Substitutions in a minibinder against peroxiredoxin OsmC

A cysteine lies in the middle of this site on the peroxiredoxin OsmC, on a mostly nonpolar helical surface with lysines at its edges. The binder is a 68-residue protein with two helices. All structures and outcomes here are computed, with a model's assessment of each interface standing in for a laboratory measurement.

Target sequence: MKRKATAVWQGSGKEGKGHLTTETGVLDKTQYSFSSRFEDGKGTNPEELIAAAHAGCFAMKLSFNLSGADFPPQELDVQCVITFEDGTIKQSKLILKAKVDGIGGEKFTELVNDAKDNCPISKLLNTEIVVDATLN

Starting binder: SGGSSSEEEKEEQLQNLYADALKDILTYAGIVMAAEAEGDEERAQRNMQIIKDTIERTIERAKEIEAS

Backbone model:
Amino acid sequence: MKRKATAVWQGSGKEGKGHLTTETGVLDKTQYSFSSRFEDGKGTNPEELIAAAHAGCFAMKLSFNLSGADFPPQELDVQCVITFEDGTIKQSKLILKAKVDGIGGEKFTELVNDAKDNCPISKLLNTEIVVDATLN
Amino acid sequence: SGGSSSEEEKEEQLQNLYADALKDILTYAGIVMAAEAEGDEERAQRNMQIIKDTIERTIERAKEIEAS
Repeated sequence: MKRKATAVWQGSGKEGKGHLTTETGVLDKTQYSFSSRFEDGKGTNPEELIAAAHAGCFAMKLSFNLSGADFPPQELDVQCVITFEDGTIKQSKLILKAKVDGIGGEKFTELVNDAKDNCPISKLLNTEIVVDATLN
Repeated sequence: SGGSSSEEEKEEQLQNLYADALKDILTYAGIVMAAEAEGDEERAQRNMQIIKDTIERTIERAKEIEAS
């Protein structure tokens, strides 16, 4: 079984804003940021919670990475697909479409891999995490 | 249909629970990232544990709501 959620983030890690969308529409472009509150949303299963948390966390970590390298993102569109088998998470797949002016491909890949490995949700999941990233 | 209040209330409770949990999880994730940037490993680890506890409590509470 697979569950999907998408996070879209714009701007720097500290001052940027994002929104979350879940597959069921429980969250539908629901706003979040480093410091602001969520708009009310609807959740129907814990698998969507985990997918949304990973997508949002990865987007936020990547935004911090990019901003720290002086390439604040115009937009990060992250879909997280969680694969469950036997009540256990077997994979979290992050599908990234990024708009980041001026960054080279090698630097971008470095920062993406850092966010994949080091976002707090990645560390908690302790499962296979894969990223499919597209730049500009 | 006369079932709208009970099932809608349960769905609304679950929605609020998950939205609140996501806010907390992403807030604490930001704190972990800030702590790591400052080299404060104890604060980072404490907040990682808070994320884990939040996920576990949220799942447990969701089961209670679904069973009620």

Every substitution is in the binder, and each variant is made from, and compared with, the best design so far.

1. G30E puts a carboxylate on the first helix, where Gly30 only grazes the target's Phe34 and Met60. Predicted affinity decreases sharply. The model cannot place the variant confidently, and the glycine's faint contacts do not explain why.

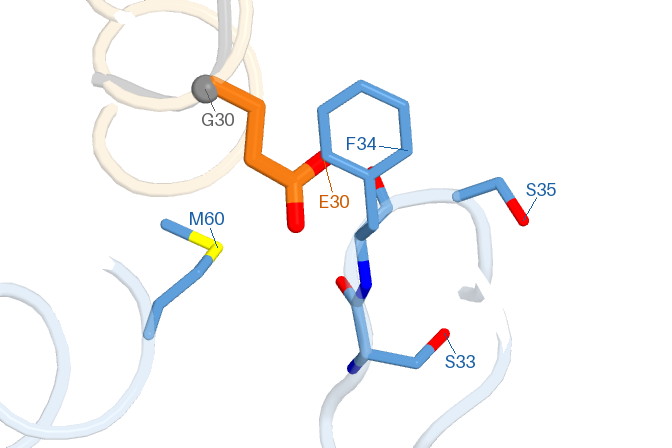
G30E overlaid on the earlier pose near the target's Phe34 and Met60, with the old residue gray, the new one orange and target residues blue. In every panel, a dashed line is a polar contact in that particular model; a bond that most other predictions lack is treated as absent in the text.

2. L22W enlarges a first-helix leucine that rests on the target's Leu49, Ala52 and Ala53. The modelled interface deteriorates badly. No reliable pose emerges, probably because the small alanines let the helices approach too closely to admit an indole ring.

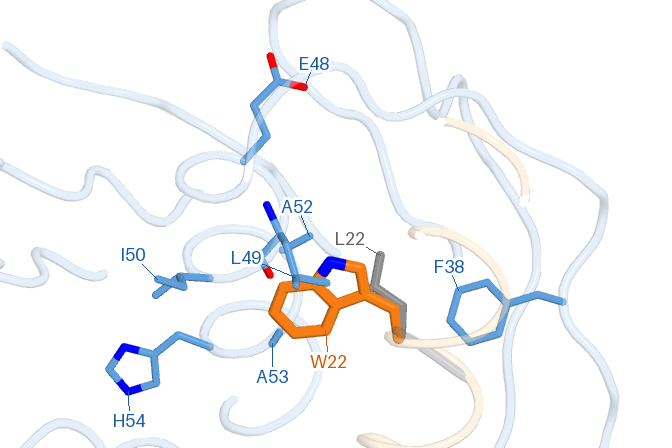
L22W overlaid on the earlier pose, with the target's Leu49, Ala52 and Ala53.

3. L26Y replaces the first-helix leucine lying against the target's Tyr32, Gly56 and Cys57. This variant underperforms in silico by a wide margin. Its placement is uncertain, and a rigid ring with a polar tip may fit poorly so near the target's backbone.

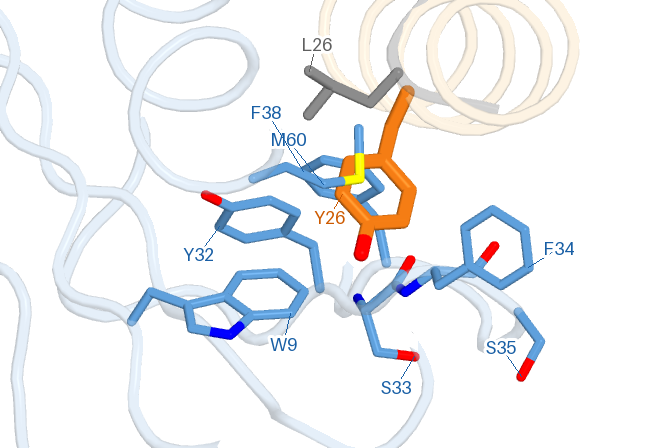
L26Y overlaid on the earlier pose, near the target's Tyr32, Phe34 and Met60.

4. L26M tries a flexible thioether against the same Tyr32, Gly56 and Cys57. Predicted affinity is about the same. Met26 keeps those contacts and adds the target's Ala53, suggesting that the space accepts slim nonpolar chains. The starting design remains the best so far.

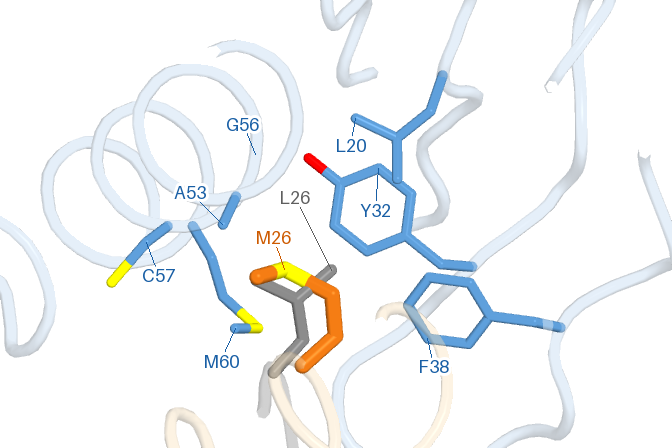
L26M among the target's Tyr32, Ala53, Gly56 and Cys57.

5. I55F alters the second helix, where Ile55 just brushes the target's Leu124. The modelled interface improves. Phe55 packs against the target's Leu49, Ile50, Ala53, Ile121 and Leu124, apparently filling a nonpolar hollow that isoleucine leaves open. The binder's Lys52 also reaches Leu124, while its Tyr18 loses the target's Gly43. I55F is carried forward.

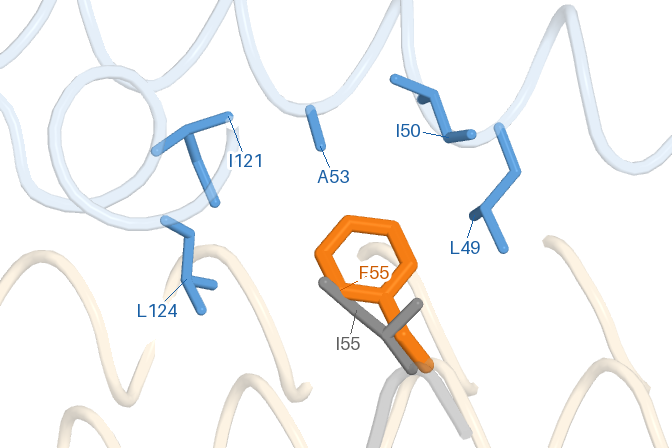
I55F with the target's Leu49, Ile50, Ala53, Ile121 and Leu124.

6. M33A shortens a first-helix methionine that now spans the target's Cys57, Met60, Lys61, Phe64 and Pro120. Predicted affinity decreases. Ala33 retains only Lys61 and Phe64. The binder's Ala29, Ala34 and Glu36 gain contacts nearby, but these seem not to make up for the long chain's packing.

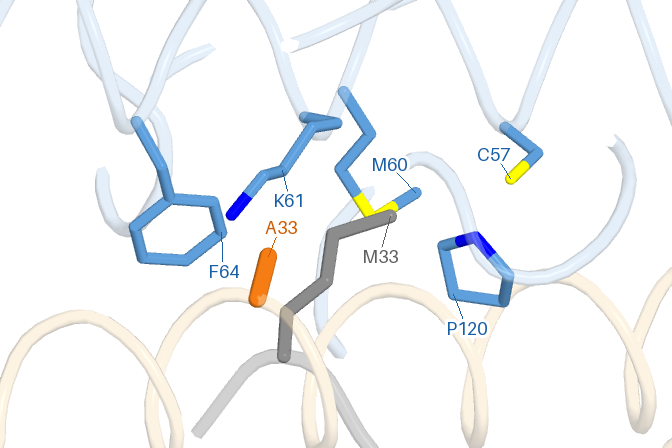
M33A with the target's Cys57, Met60, Lys61, Phe64 and Pro120.

7. S1D adds a negative charge in the binder's N-terminal loop, where Ser1 has no lasting contact with the target. The variant performs much as before in silico. Asp1 also stays clear of the target, and although the binder's Lys52 loses its contact with Leu124, this seems to matter little. Ser1 stays.

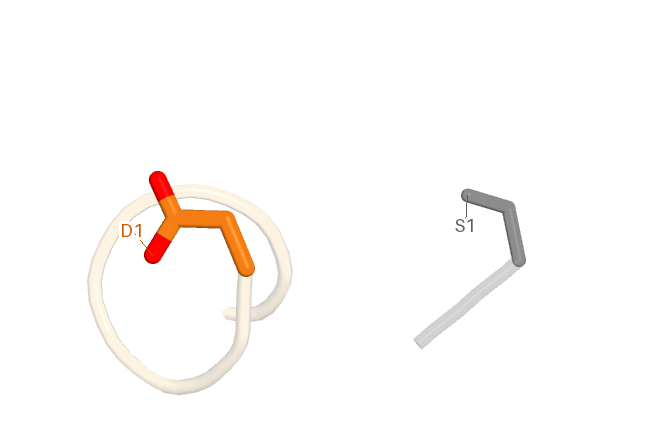
S1D, with the earlier binder overlaid on the new pose and no target residue nearby.

8. F55E exchanges the ring lying on the target's Leu49, Ile50, Ala53, Ile121 and Leu124 for an acid. Predicted affinity falls steeply. The model finds no convincing pose, as might be expected when a charge must shed its water to enter a hydrocarbon pocket with no partner.

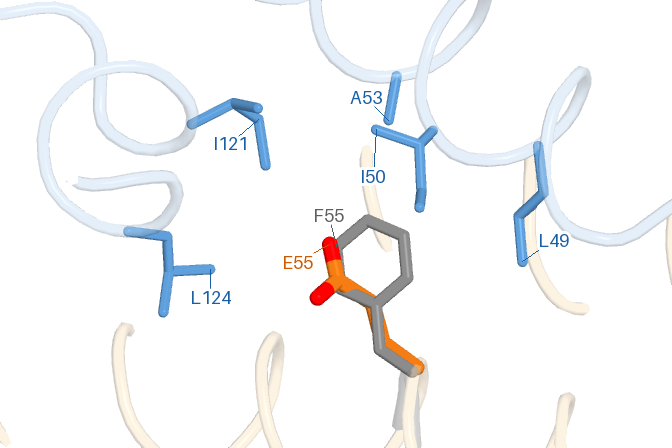
F55E overlaid on the earlier pose, among the target's Leu49, Ile50, Ala53, Ile121 and Leu124.

9. M33F offers an aromatic ring to the patch that Met33 covers, around the target's Cys57, Met60 and Pro120. It underperforms in silico. Phe33 keeps most of the methionine's partners but misses Cys57. The binder's Ala29 leaves Pro120 as its Ile51 arrives there, and Glu36 switches its salt bridge from the target's Lys123 to Lys61. Together with M33A, this suggests that the position needs both length and flexibility.

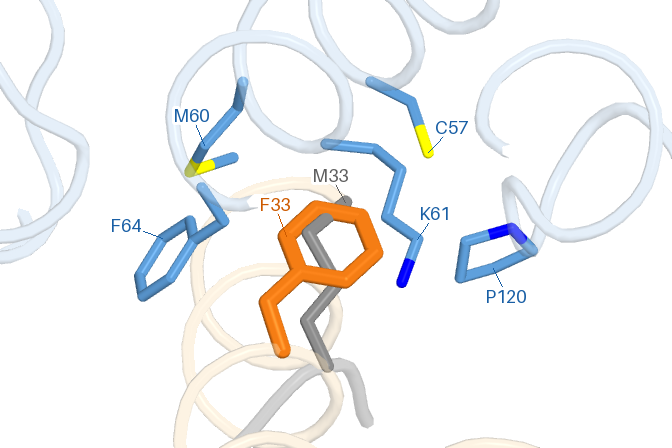
M33F with the target's Cys57, Met60, Lys61, Phe64 and Pro120.

10. E36V replaces the first-helix glutamate that forms a salt bridge with the target's Lys123. The modelled interface deteriorates severely, leaving no dependable pose. Valine cannot pair with a lysine and is less suited to a helix, and either could contribute.

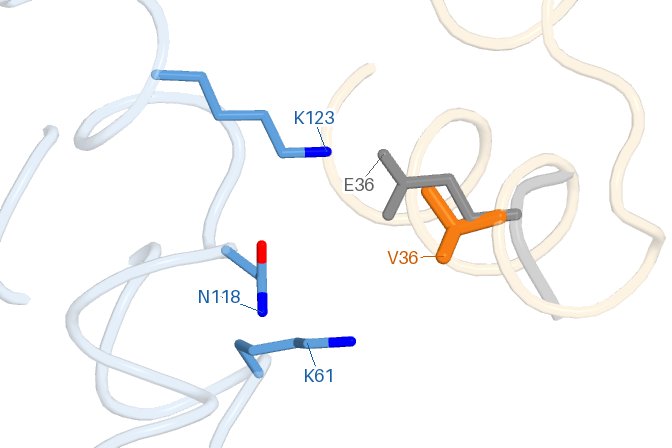
E36V overlaid on the earlier pose, near the target's Lys61, Asn118 and Lys123.

11. G30E is now made in the design carrying Phe55, where Gly30 again lightly touches the target's Phe34 and Met60. Predicted affinity increases greatly. Glu30 itself only skims Met60, but the pose shifts: the binder's Leu22 gains the target's Phe34 and Leu26 gains Ala53, while Lys52 and Phe55 leave Leu124. The glutamate's own contacts do not explain the gain. Only I55F separates this variant from the first, so the ring may anchor the binder well enough for it to settle differently. G30E joins I55F in the best design so far.

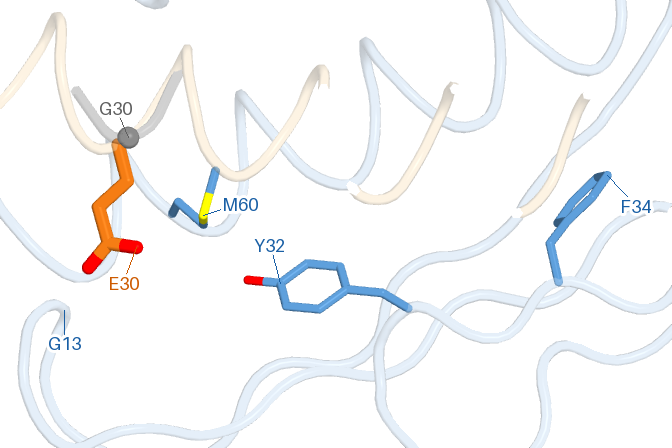
G30E with the target's Gly13, Tyr32, Phe34 and Met60.

12. I51M unbranches a second-helix residue that sits on the target's Leu124. The variant heavily underperforms in silico. Met51 touches Pro120 and Ile121 as well as Leu124, and the binder's Lys52 and Phe55 return to Leu124. Its Gln15 meets the target's Val26, while Leu22 loses Phe34. These changes partly undo the preceding rearrangement, which may be the cost, but the added contacts alone would not foretell such a loss.

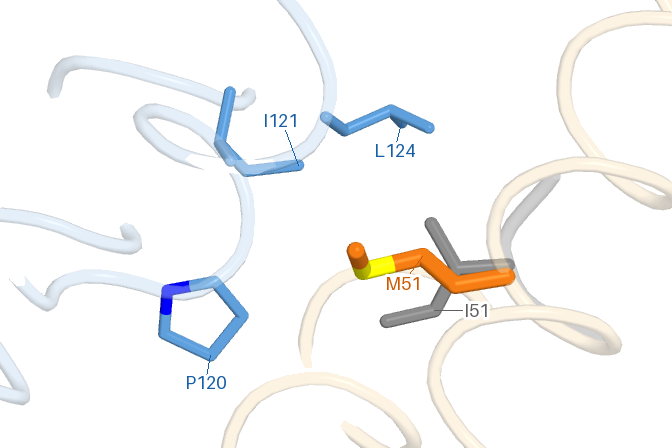
I51M with the target's Pro120, Ile121 and Leu124.

13. I59F places a ring further along the second helix, where Ile59 contacts the target's Pro46. It outperforms the best design so far in silico. Phe59 keeps Pro46 and extends to Leu49 and Ile50, probably burying more of the nonpolar surface beside the binder's Phe55. I59F is kept alongside G30E and I55F.

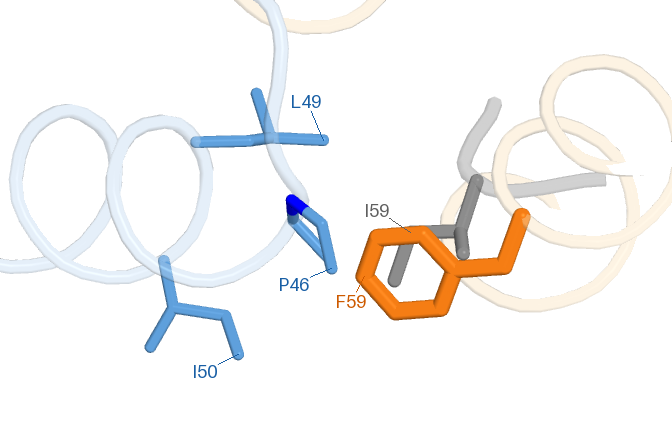
I59F with the target's Pro46, Leu49 and Ile50.

14. Y28L changes a first-helix tyrosine that makes no persistent contact with the target. Predicted affinity is essentially unchanged. Leu28 is likewise outside the interface, which probably explains the tolerance, and Tyr28 is retained.

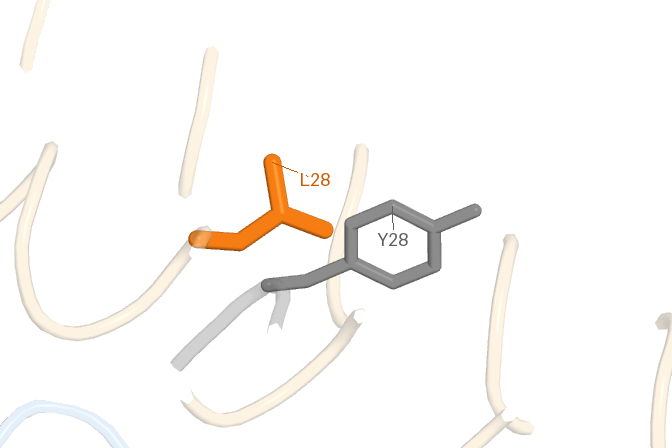
Y28L, with no target residue close enough to show.

15. K63R swaps one positive side chain for another late in the second helix, where Lys63 does not engage the target. The modelled interface holds steady. Arg63 finds no partner either, so the lysine remains.

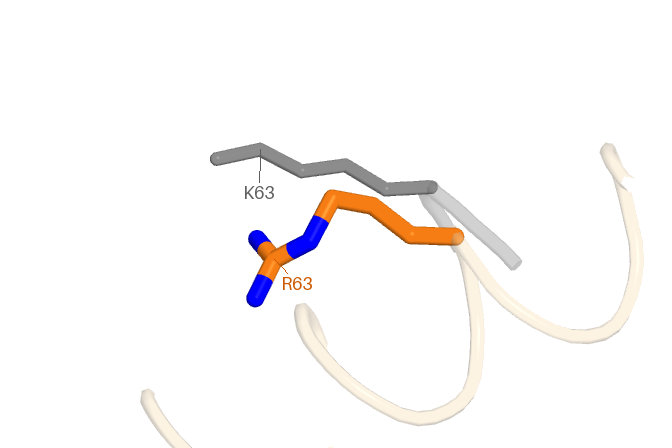
K63R, with no target residue in range.

16. I25N introduces an amide on the first helix, where Ile25 lies at the fringe of the target's Leu49, Ala53 and Ile121. Predicted affinity drops dramatically. No trustworthy pose is found. Even a lightly touching residue can sit in nonpolar surroundings, where asparagine would probably lack hydrogen-bond partners and might also weaken the helix.

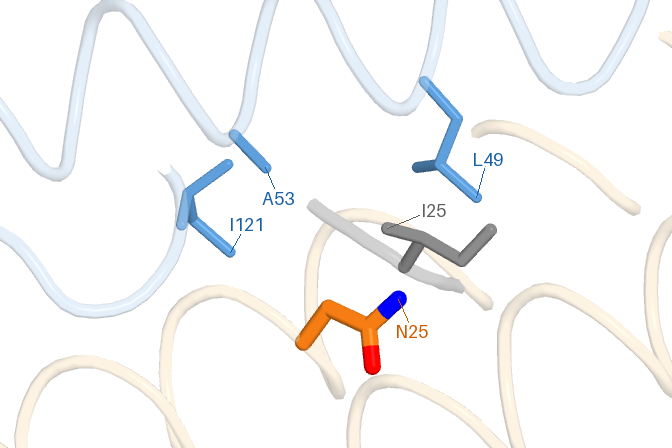
I25N overlaid on the earlier pose, with the target's Leu49, Ala53 and Ile121.

17. M48R puts a positive charge on the second helix, where Met48 lies across the target's Pro120 and Leu124. The modelled interface deteriorates. Arg48 gives up that packing and comes close to the target's Lys123, so repulsion likely adds to the loss.

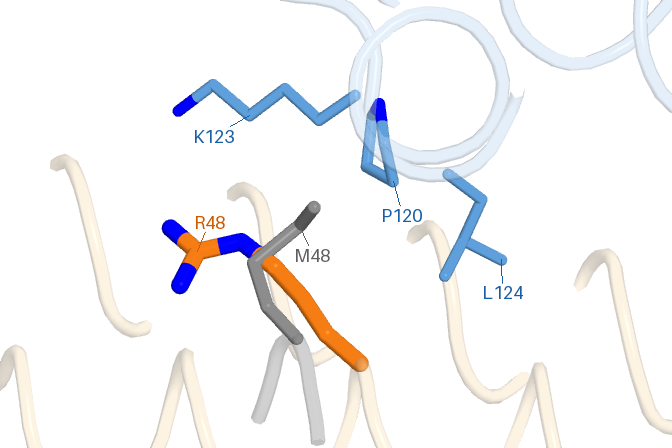
M48R with the target's Pro120, Lys123 and Leu124.

The best design overall is variant 13, carrying G30E/I55F/I59F. It far outperforms the starting design in silico, and its interface is modelled with confidence. In this final model, the binder's Glu30 rests against the target's Leu27.

Final binder: SGGSSSEEEKEEQLQNLYADALKDILTYAEIVMAAEAEGDEERAQRNMQIIKDTFERTFERAKEIEAS

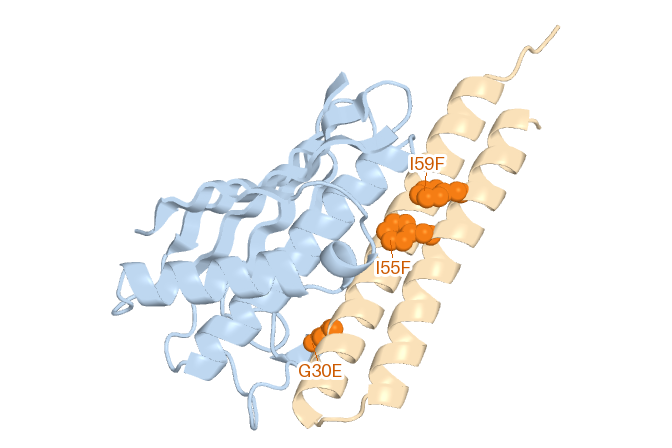
The final complex, with the target pale blue, the binder pale orange and the side chains that differ from the start as orange spheres.

Against this target, the predictions favor a nonpolar binding face with carefully matched side-chain sizes. On the binder's second helix, they favor phenylalanines at 55 and 59, covering the target's Pro46, Leu49, Ile50 and Ile121, with Ile51 and Met48 over the target's Leu124. The first helix does best with slimmer nonpolar chains: isoleucine at 25, leucine at 22, leucine or methionine at 26 near the target's Cys57, and methionine at 33 against Met60, Lys61 and Pro120. Glutamate is favored at 36, opposite the target's Lys123, and at 30, though there only in the design that already has Phe55.

The predictions argue against large rings at binder positions 22, 26 and 33, alanine at 33, valine at 36, methionine at 51, polar or charged groups at 25 and 55, and a positive charge beside the target's Lys123. The substitutions tried at 1, 28 and 63, away from the interface, make little computed difference.